# A minibinder against a Brevundimonas DUF4440 protein

Our target is a DUF4440 domain-containing protein from Brevundimonas. Its site combines helices bearing aromatic and basic side chains, strands with hydrophobic patches and acidic groups, and adjoining loops. The binder is a helical protein of 66 residues.

Here is the target sequence: MPAALVAALSLAAFAQPTPLETAVMAADAKLFAVFFEGCDPAGLRAMLTDDFEFFDDRGGRVATDADGFVAQYAVRCQHRSAPDAWRTRREALRDGLAVYPINNYGAVETGEHVFYERQGDGPERRVGRARFTQMWKQEGTEWKLARVFSYDHSALP

And here is the starting binder: MKLKNLLDAAFQITIERGLSISALNELSKIDPESENQEAKIEEAIEILKKYVPDPKVIEEIIEKAQ

Modelled complex:
Amino acid sequence: MPAALVAALSLAAFAQPTPLETAVMAADAKLFAVFFEGCDPAGLRAMLTDDFEFFDDRGGRVATDADGFVAQYAVRCQHRSAPDAWRTRREALRDGLAVYPINNYGAVETGEHVFYERQGDGPERRVGRARFTQMWKQEGTEWKLARVFSYDHSALP
Amino acid sequence: MKLKNLLDAAFQITIERGLSISALNELSKIDPESENQEAKIEEAIEILKKYVPDPKVIEEIIEKAQ
Repeated sequence: MPAALVAALSLAAFAQPTPLETAVMAADAKLFAVFFEGCDPAGLRAMLTDDFEFFDDRGGRVATDADGFVAQYAVRCQHRSAPDAWRTRREALRDGLAVYPINNYGAVETGEHVFYERQGDGPERRVGRARFTQMWKQEGTEWKLARVFSYDHSALP
Repeated sequence: MKLKNLLDAAFQITIERGLSISALNELSKIDPESENQEAKIEEAIEILKKYVPDPKVIEEIIEKAQ
């Protein structure tokens, strides 16, 4: 085998997501872009299970169901249109990301996410990181978020 | 109003609604069991005013802290 093919296989083994990882990572990216950067309550609601729950190490049980969570999001996401609004971007890190099937239900996703923040059109700064564990329910070809655990938060310089 | 209740409400609402991470970082430096409850409550409210432009949201946080 040519040396270039061997090197490509080695890199692909470290970086190549499985089909399950690809599907969950896409659902994750879509959902959290809407949550942090967009304002689309109906779209967000469609990506959550009815019994959605969200636990945070600093905030506790911050969501007890999807309807209540989306109602709070709808109120707050309108503020992002202001010219001096604080805006957050969340990135789930590929390094250390893992997705495991849950038989007859969906998948669990675990990893680390980092947060960037800017005010208005100002410079973006990395402002924090945390670990996360998320449970996704598969409904046909769709993936809906059922549980979020965000923990071990720390600020970054 | 107890400082711990104010901080708990602020964290919950900020995280639930996607408010400023910088606010969470500053608030997390406040010891909820501080002996100087009144001064630390004032400090927490000033942090919220810095990052939360709508005073109705701050009112909601205070109401939740009751």

Every structure and every change in binding we discuss is a computer prediction, not a measurement. Each variant is built on the best design so far, the working design, and compared with it.

## The turn between binder helices 1 and 2, and its flanks

We begin with I21Y and S22K, which in the model render the binder far less sticky toward the target. At the start of helix 2, binder I21 lies against target F115 and V127, and both replaced residues hydrogen-bond to target E117. The variant has no reliable pose. Tyrosine may be too bulky, or lysine, despite its favorable charge, may miss serine's short-range bond.

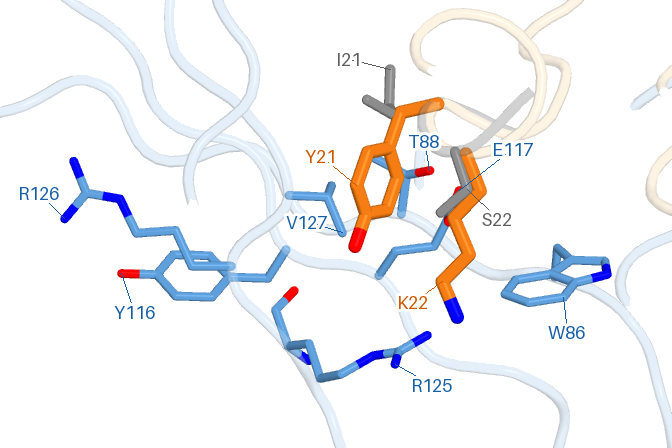
I21Y and S22K are laid onto the earlier pose near target W86, E117 and V127, with old side chains gray, new ones orange and target residues blue. Here and below, any dashes link polar atoms that lie close in one sampled model; a bond that most other predictions lack is treated as absent in the text.

On the next prediction, I15M with S22A would make binding much weaker. Binder I15, in helix 1, nestles against target F54, D56, R58 and V62. Methionine gives up its branched shape, while alanine removes the hydroxyl that bonds to target E117. Either could explain why the model cannot place this variant confidently.

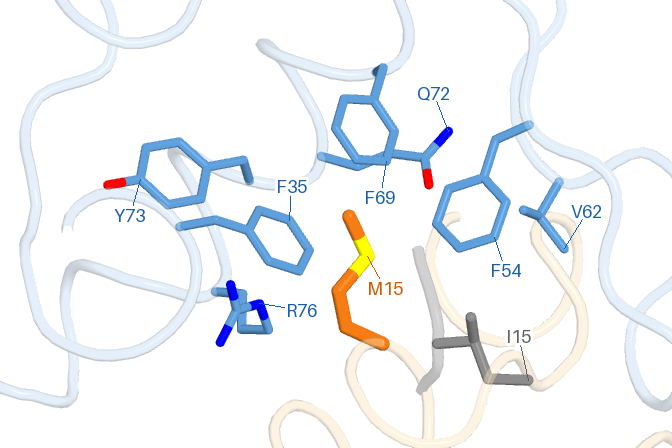
I15M is shown near target F54, V62 and F69.

I15T and E16L, both in helix 1, are predicted to disfavor binding. Threonine brings a hydroxyl into a largely hydrophobic contact, and leucine removes the charge beside target V62 and Q72. With no dependable pose, we cannot say which matters.

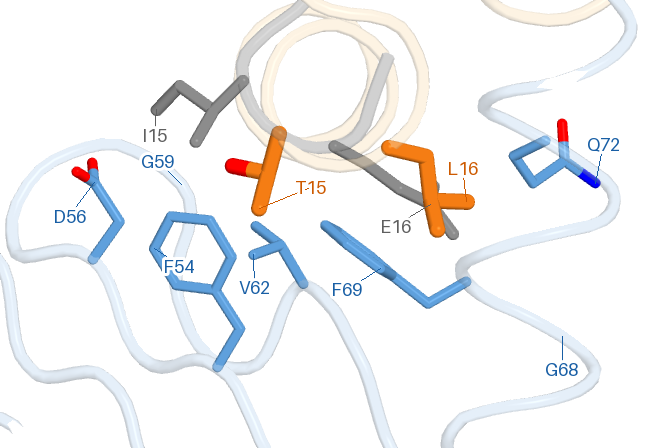
I15T and E16L are laid onto the earlier pose near target F54, V62 and Q72.

Q12K and L19I leave the modelled binder about as sticky as before. In helix 1, lysine keeps glutamine's hydrogen bond to the backbone of target R61 but loses contact with target V62. Loop position 19 only grazes the target either way. Binder R17 no longer has its charge close to target R76, and binder V57 stops touching that residue, so small gains and losses may cancel.

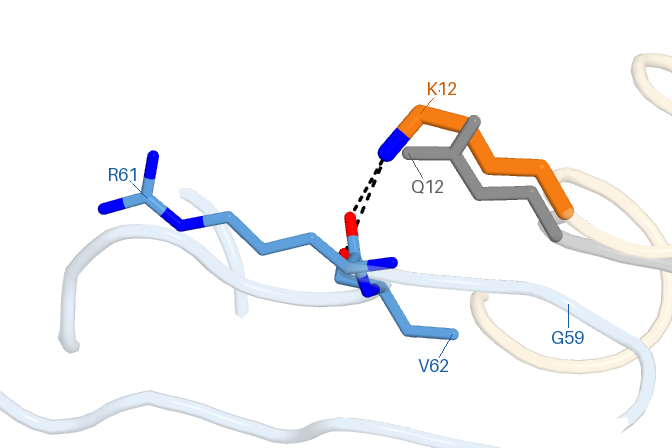
Q12K is shown with target G59, R61 and V62.

G18W with N25L is expected to make binding much weaker. Binder G18 sits in the loop, just brushing target F35 and R80, where tryptophan may not fit. In helix 2, leucine cannot make the side-chain hydrogen bond that N25 offers the backbone of target V127. No convincing pose emerges.

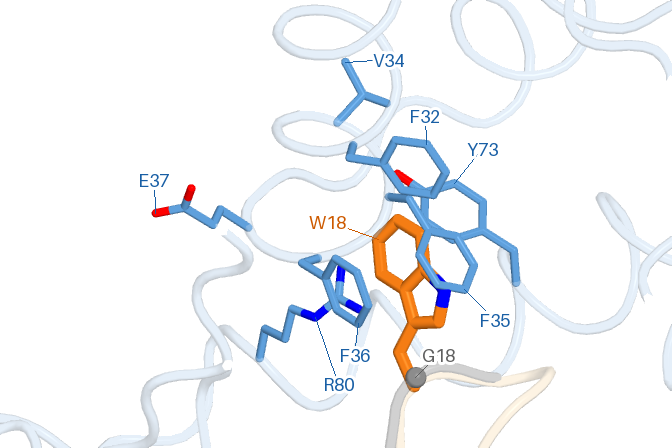
G18W is laid onto the earlier pose near target F35, F36 and R80.

## Binder helix 2 and its neighbors

T14I and S28D together favor binding in the prediction, and this variant becomes the working design. Position 14, in helix 1, has no steady target contact before or after. Position 28, in helix 2, only skims target R58 in both. An acid near that arginine is sensible, and isoleucine might stabilize the binder, but the contacts at these positions do not explain the gain.

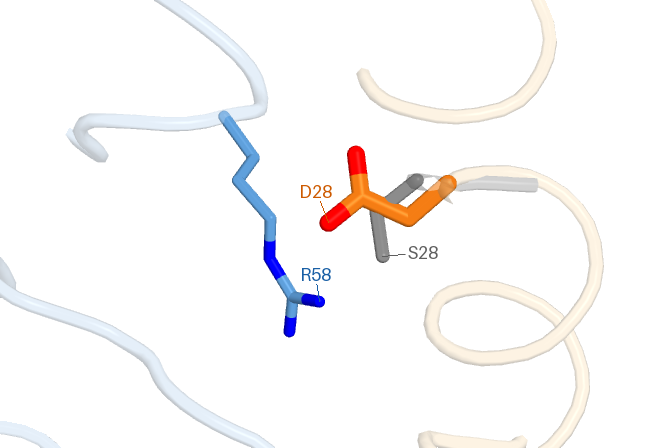
S28D is shown beside target R58.

From here, N25Q and V57M render the modelled binder far less sticky. Binder N25 now hydrogen-bonds to target R58 as well as the V127 backbone, and glutamine's extra carbon may push the amide out of register. Binder V57, in helix 4, has no steady target contact, though methionine could disturb the fold. The pose becomes uncertain.

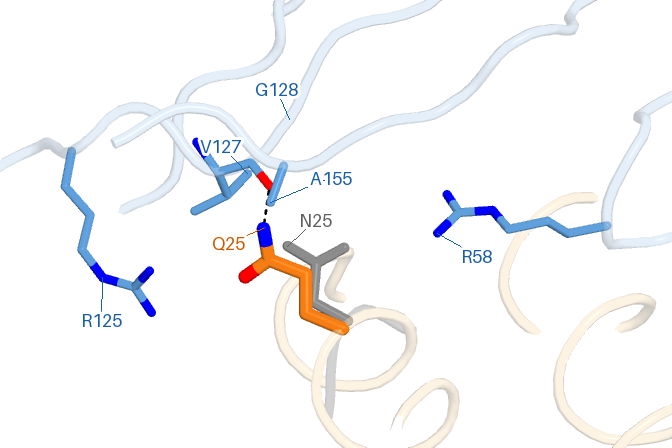
N25Q is shown near target R58, V127 and A155.

On this prediction, S20D with I21T would weaken binding greatly. Binder S20, in the loop, rests on target W86 and hydrogen-bonds to target E117, so aspartate would set one acid against another. Threonine also shrinks the hydrophobic surface offered to target F115 and V127. The model finds no secure placement.

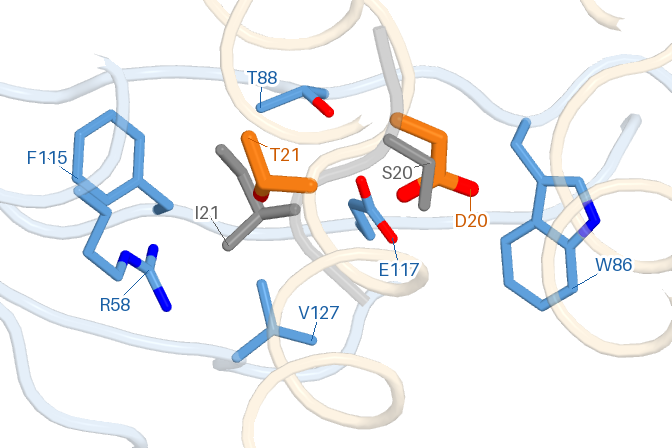
S20D and I21T are laid onto the earlier pose near target W86, F115 and E117.

L19Y and N25M strongly disfavor predicted binding, again without a trustworthy pose. Tyrosine adds a large ring where binder L19 only grazes target T88, and methionine lacks the amide that bonds to target R58 and V127. Leucine, glutamine and methionine at position 25 all accompany large losses, which suggests asparagine's length and polarity both matter, although none is tested alone.

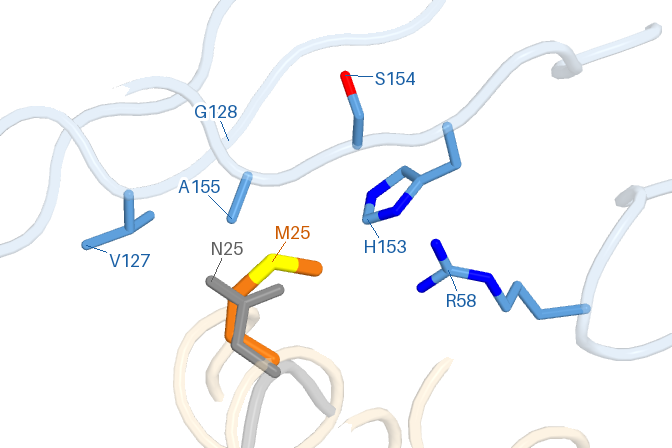
N25M is shown near target R58, V127 and A155.

R17K and I21Q make the binder less sticky in the model. At the end of helix 1, lysine keeps arginine's contacts with target Q72 and adds contact with target R76. Binder Q21 holds onto target F115 and E117 and gains a hydrogen bond to target R58, but loses target V127. The new polar contacts may not repay the lost hydrophobic packing.

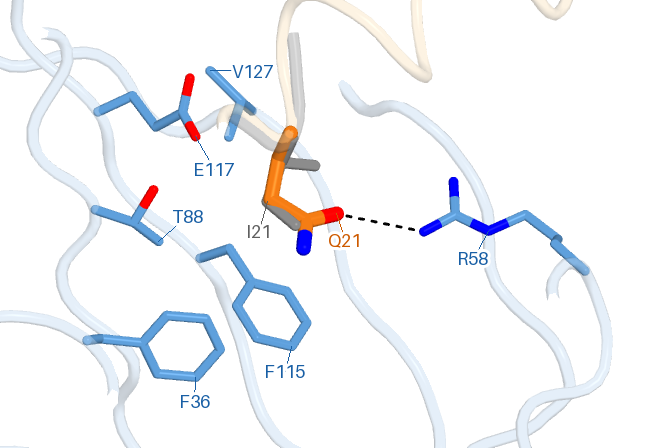
I21Q is shown among target R58, F115, E117 and V127.

F11Q with S20E would, we predict, make binding much weaker. In helix 1, glutamine removes the aromatic ring that lies against target R58. Glutamate, like aspartate before it, brings negative charge toward target E117. Repulsion is plausible, but there is no reliable pose to confirm it.

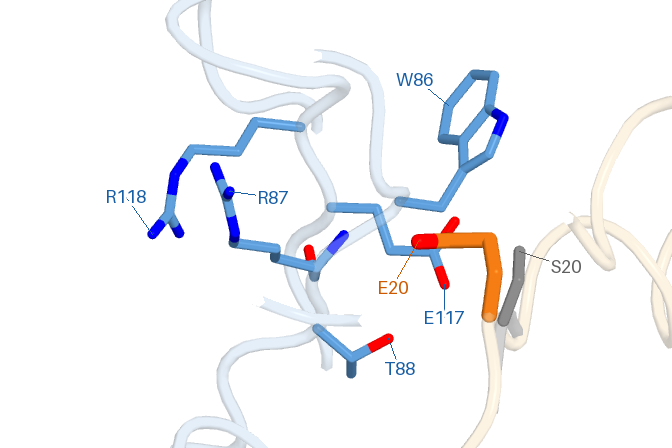
S20E is laid onto the earlier pose near target W86, T88 and E117.

E16R and I21L strongly disfavor binding in the model and leave the pose unresolved. Arginine reverses the binder's charge beside target Q72, on a helix that also carries target R76. Leucine stays hydrophobic but branches differently from isoleucine, so shape may matter against target F115 and V127.

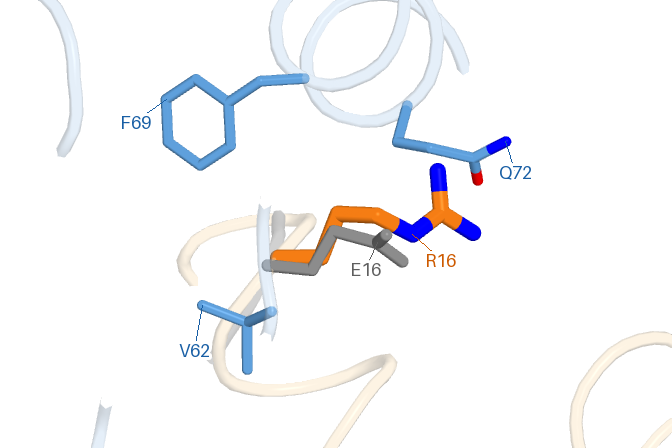
E16R is laid onto the earlier pose near target V62, F69 and Q72.

## The binder face around target R76

R17G and A44V render the modelled binder far stickier, and we carry both forward. Binder R17's contacts with target Q72 disappear, and the backbone of G17 hydrogen-bonds to target R80. Binder I13 now packs against target R76, and binder E16 forms a salt bridge with it. Removing a long positive side chain may let helix 1 settle against this basic surface. Position 44, in helix 3, has no steady target contact, but valine could contribute through the fold.

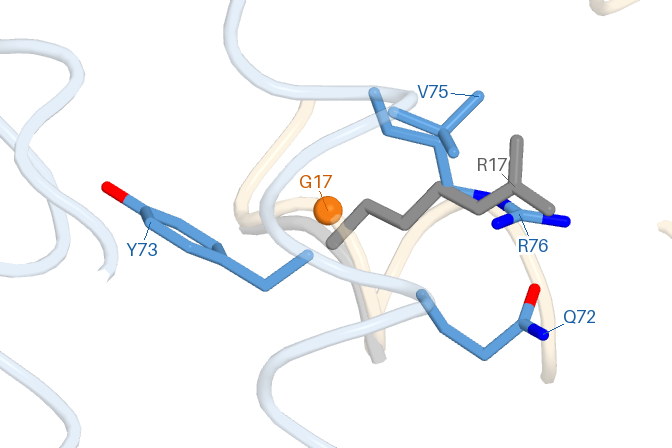
R17G is shown near target Q72, Y73, V75 and R76.

On this prediction, E16Y with D28E would make binding much weaker. Binder Y16 adds contact with target F69 and a hydrogen bond to target Q72, while binder E28 gains a salt bridge to target R58. That sounds attractive, but target R76 loses both its salt bridge from position 16 and its packing with binder I13. The bulky ring may unseat helix 1.

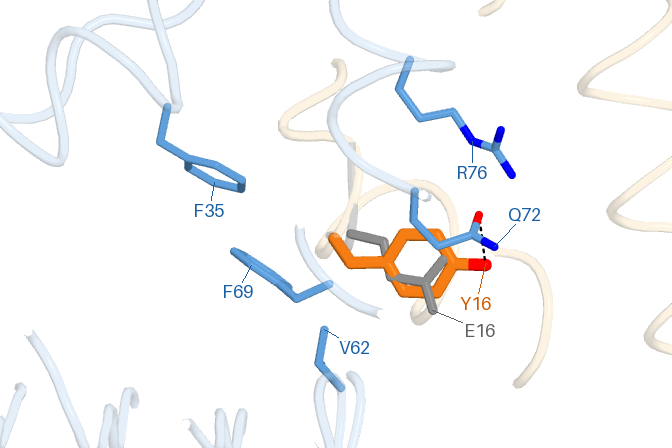
E16Y is shown with target V62, F69, Q72 and R76.

I13E and E16R, both in helix 1, are predicted to disfavor binding. Binder E13 trades hydrophobic packing on target R76 for a salt bridge, while binder R16 gives up glutamate's bridge to the same residue. Binder G17 loses its bond to target R80, and binder N25 its bond to target R58. Moving the salt bridge apparently does not preserve the surrounding fit.

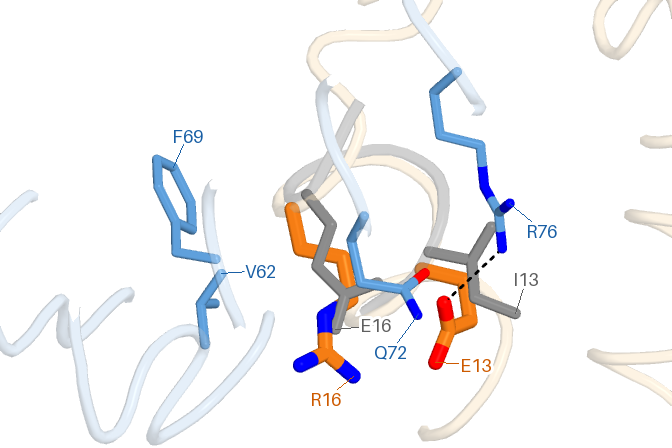
I13E and E16R are shown near target V62, Q72 and R76.

G17R and L19M make the modelled binder far less sticky. The restored arginine regains target Q72 but loses the backbone bond to target R80, and position 19 shifts from target H79 to R76. Binder I13, E16 and E60 all lose their interactions with target R76. This supports the idea that a long basic residue at 17 gets in the way, though methionine may share the blame.

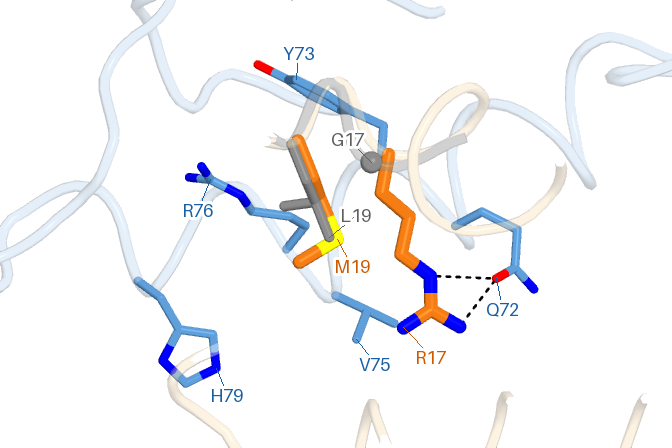
G17R and L19M are shown near target Q72, R76 and H79.

E16Q with E60D is expected to make binding stronger, and this becomes the working design. Binder Q16 gives up the salt bridge to target R76, but hydrogen-bonds to the backbone of target V62 and adds packing on target F69. Unlike glutamate, its amide can donate a hydrogen bond. In helix 4, the shorter D60 keeps its bridge to target R76, and binder Q12 gains bonds to the backbone at target G59 and R61. We cannot divide the credit between the substitutions.

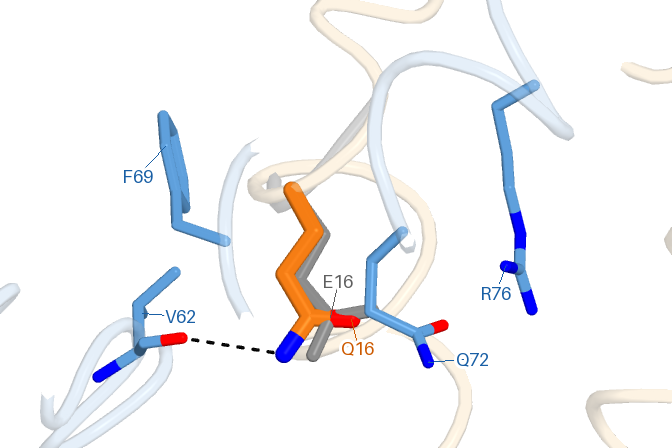
E16Q is shown with target V62, F69, Q72 and R76.

I13A and Y51F have a roughly neutral influence on predicted binding, so the working design stands. Binder A13 still touches target R76 and adds a backbone hydrogen bond. In helix 3, F51 rests on target W86 as tyrosine does, suggesting the hydroxyl is dispensable. Binder P53 picks up contact with target H79, without a clear benefit.

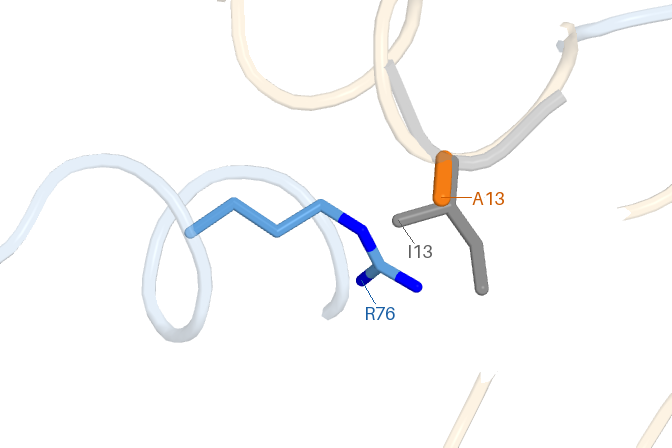
I13A is shown beside target R76.

## The whole interface

The best design carries T14I, E16Q, R17G, S28D, A44V and E60D. It has a confidently modelled interface and is predicted to bind far better than the start.

Here is its sequence: MKLKNLLDAAFQIIIQGGLSISALNELDKIDPESENQEAKIEEVIEILKKYVPDPKVIEDIIEKAQ

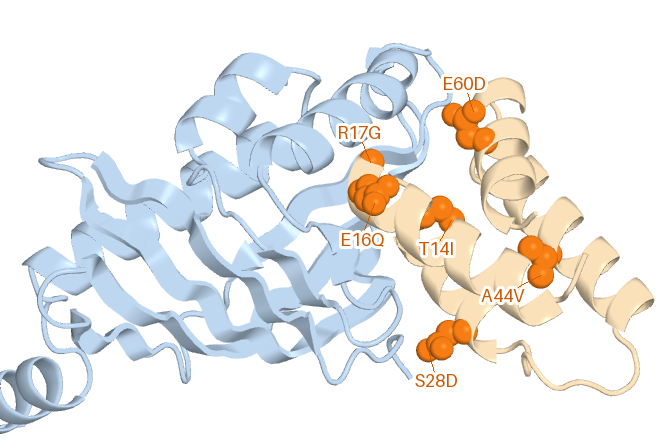
The final complex has the target in pale blue and the binder in pale orange, with side chains that differ from the start as orange spheres.

So what does this target want? Remembering that substitutions come in pairs, the predictions favor branched hydrophobic isoleucines at binder 15, against target F54 and V62, and at binder 21, against target F115 and V127. They favor small hydroxyl residues at binder 20 and 22 for target E117, and asparagine at 25 for target R58 and the V127 backbone. Aromatic rings at binder 11 and 51 cover target R58 and W86.

Along the target's basic helix, the predictions favor glycine at binder 17 and 18, whose backbone meets target R80, a neutral amide at 16, and an acid at 60 for target R76. Binder positions 12 and 13 appear more forgiving.

The predictions argue against acids at binder 20, long basic residues at 16 or 17, and bulky rings at 16 or around the turn. Here, an extra salt bridge is no guarantee of stronger predicted binding when the neighboring fit is lost.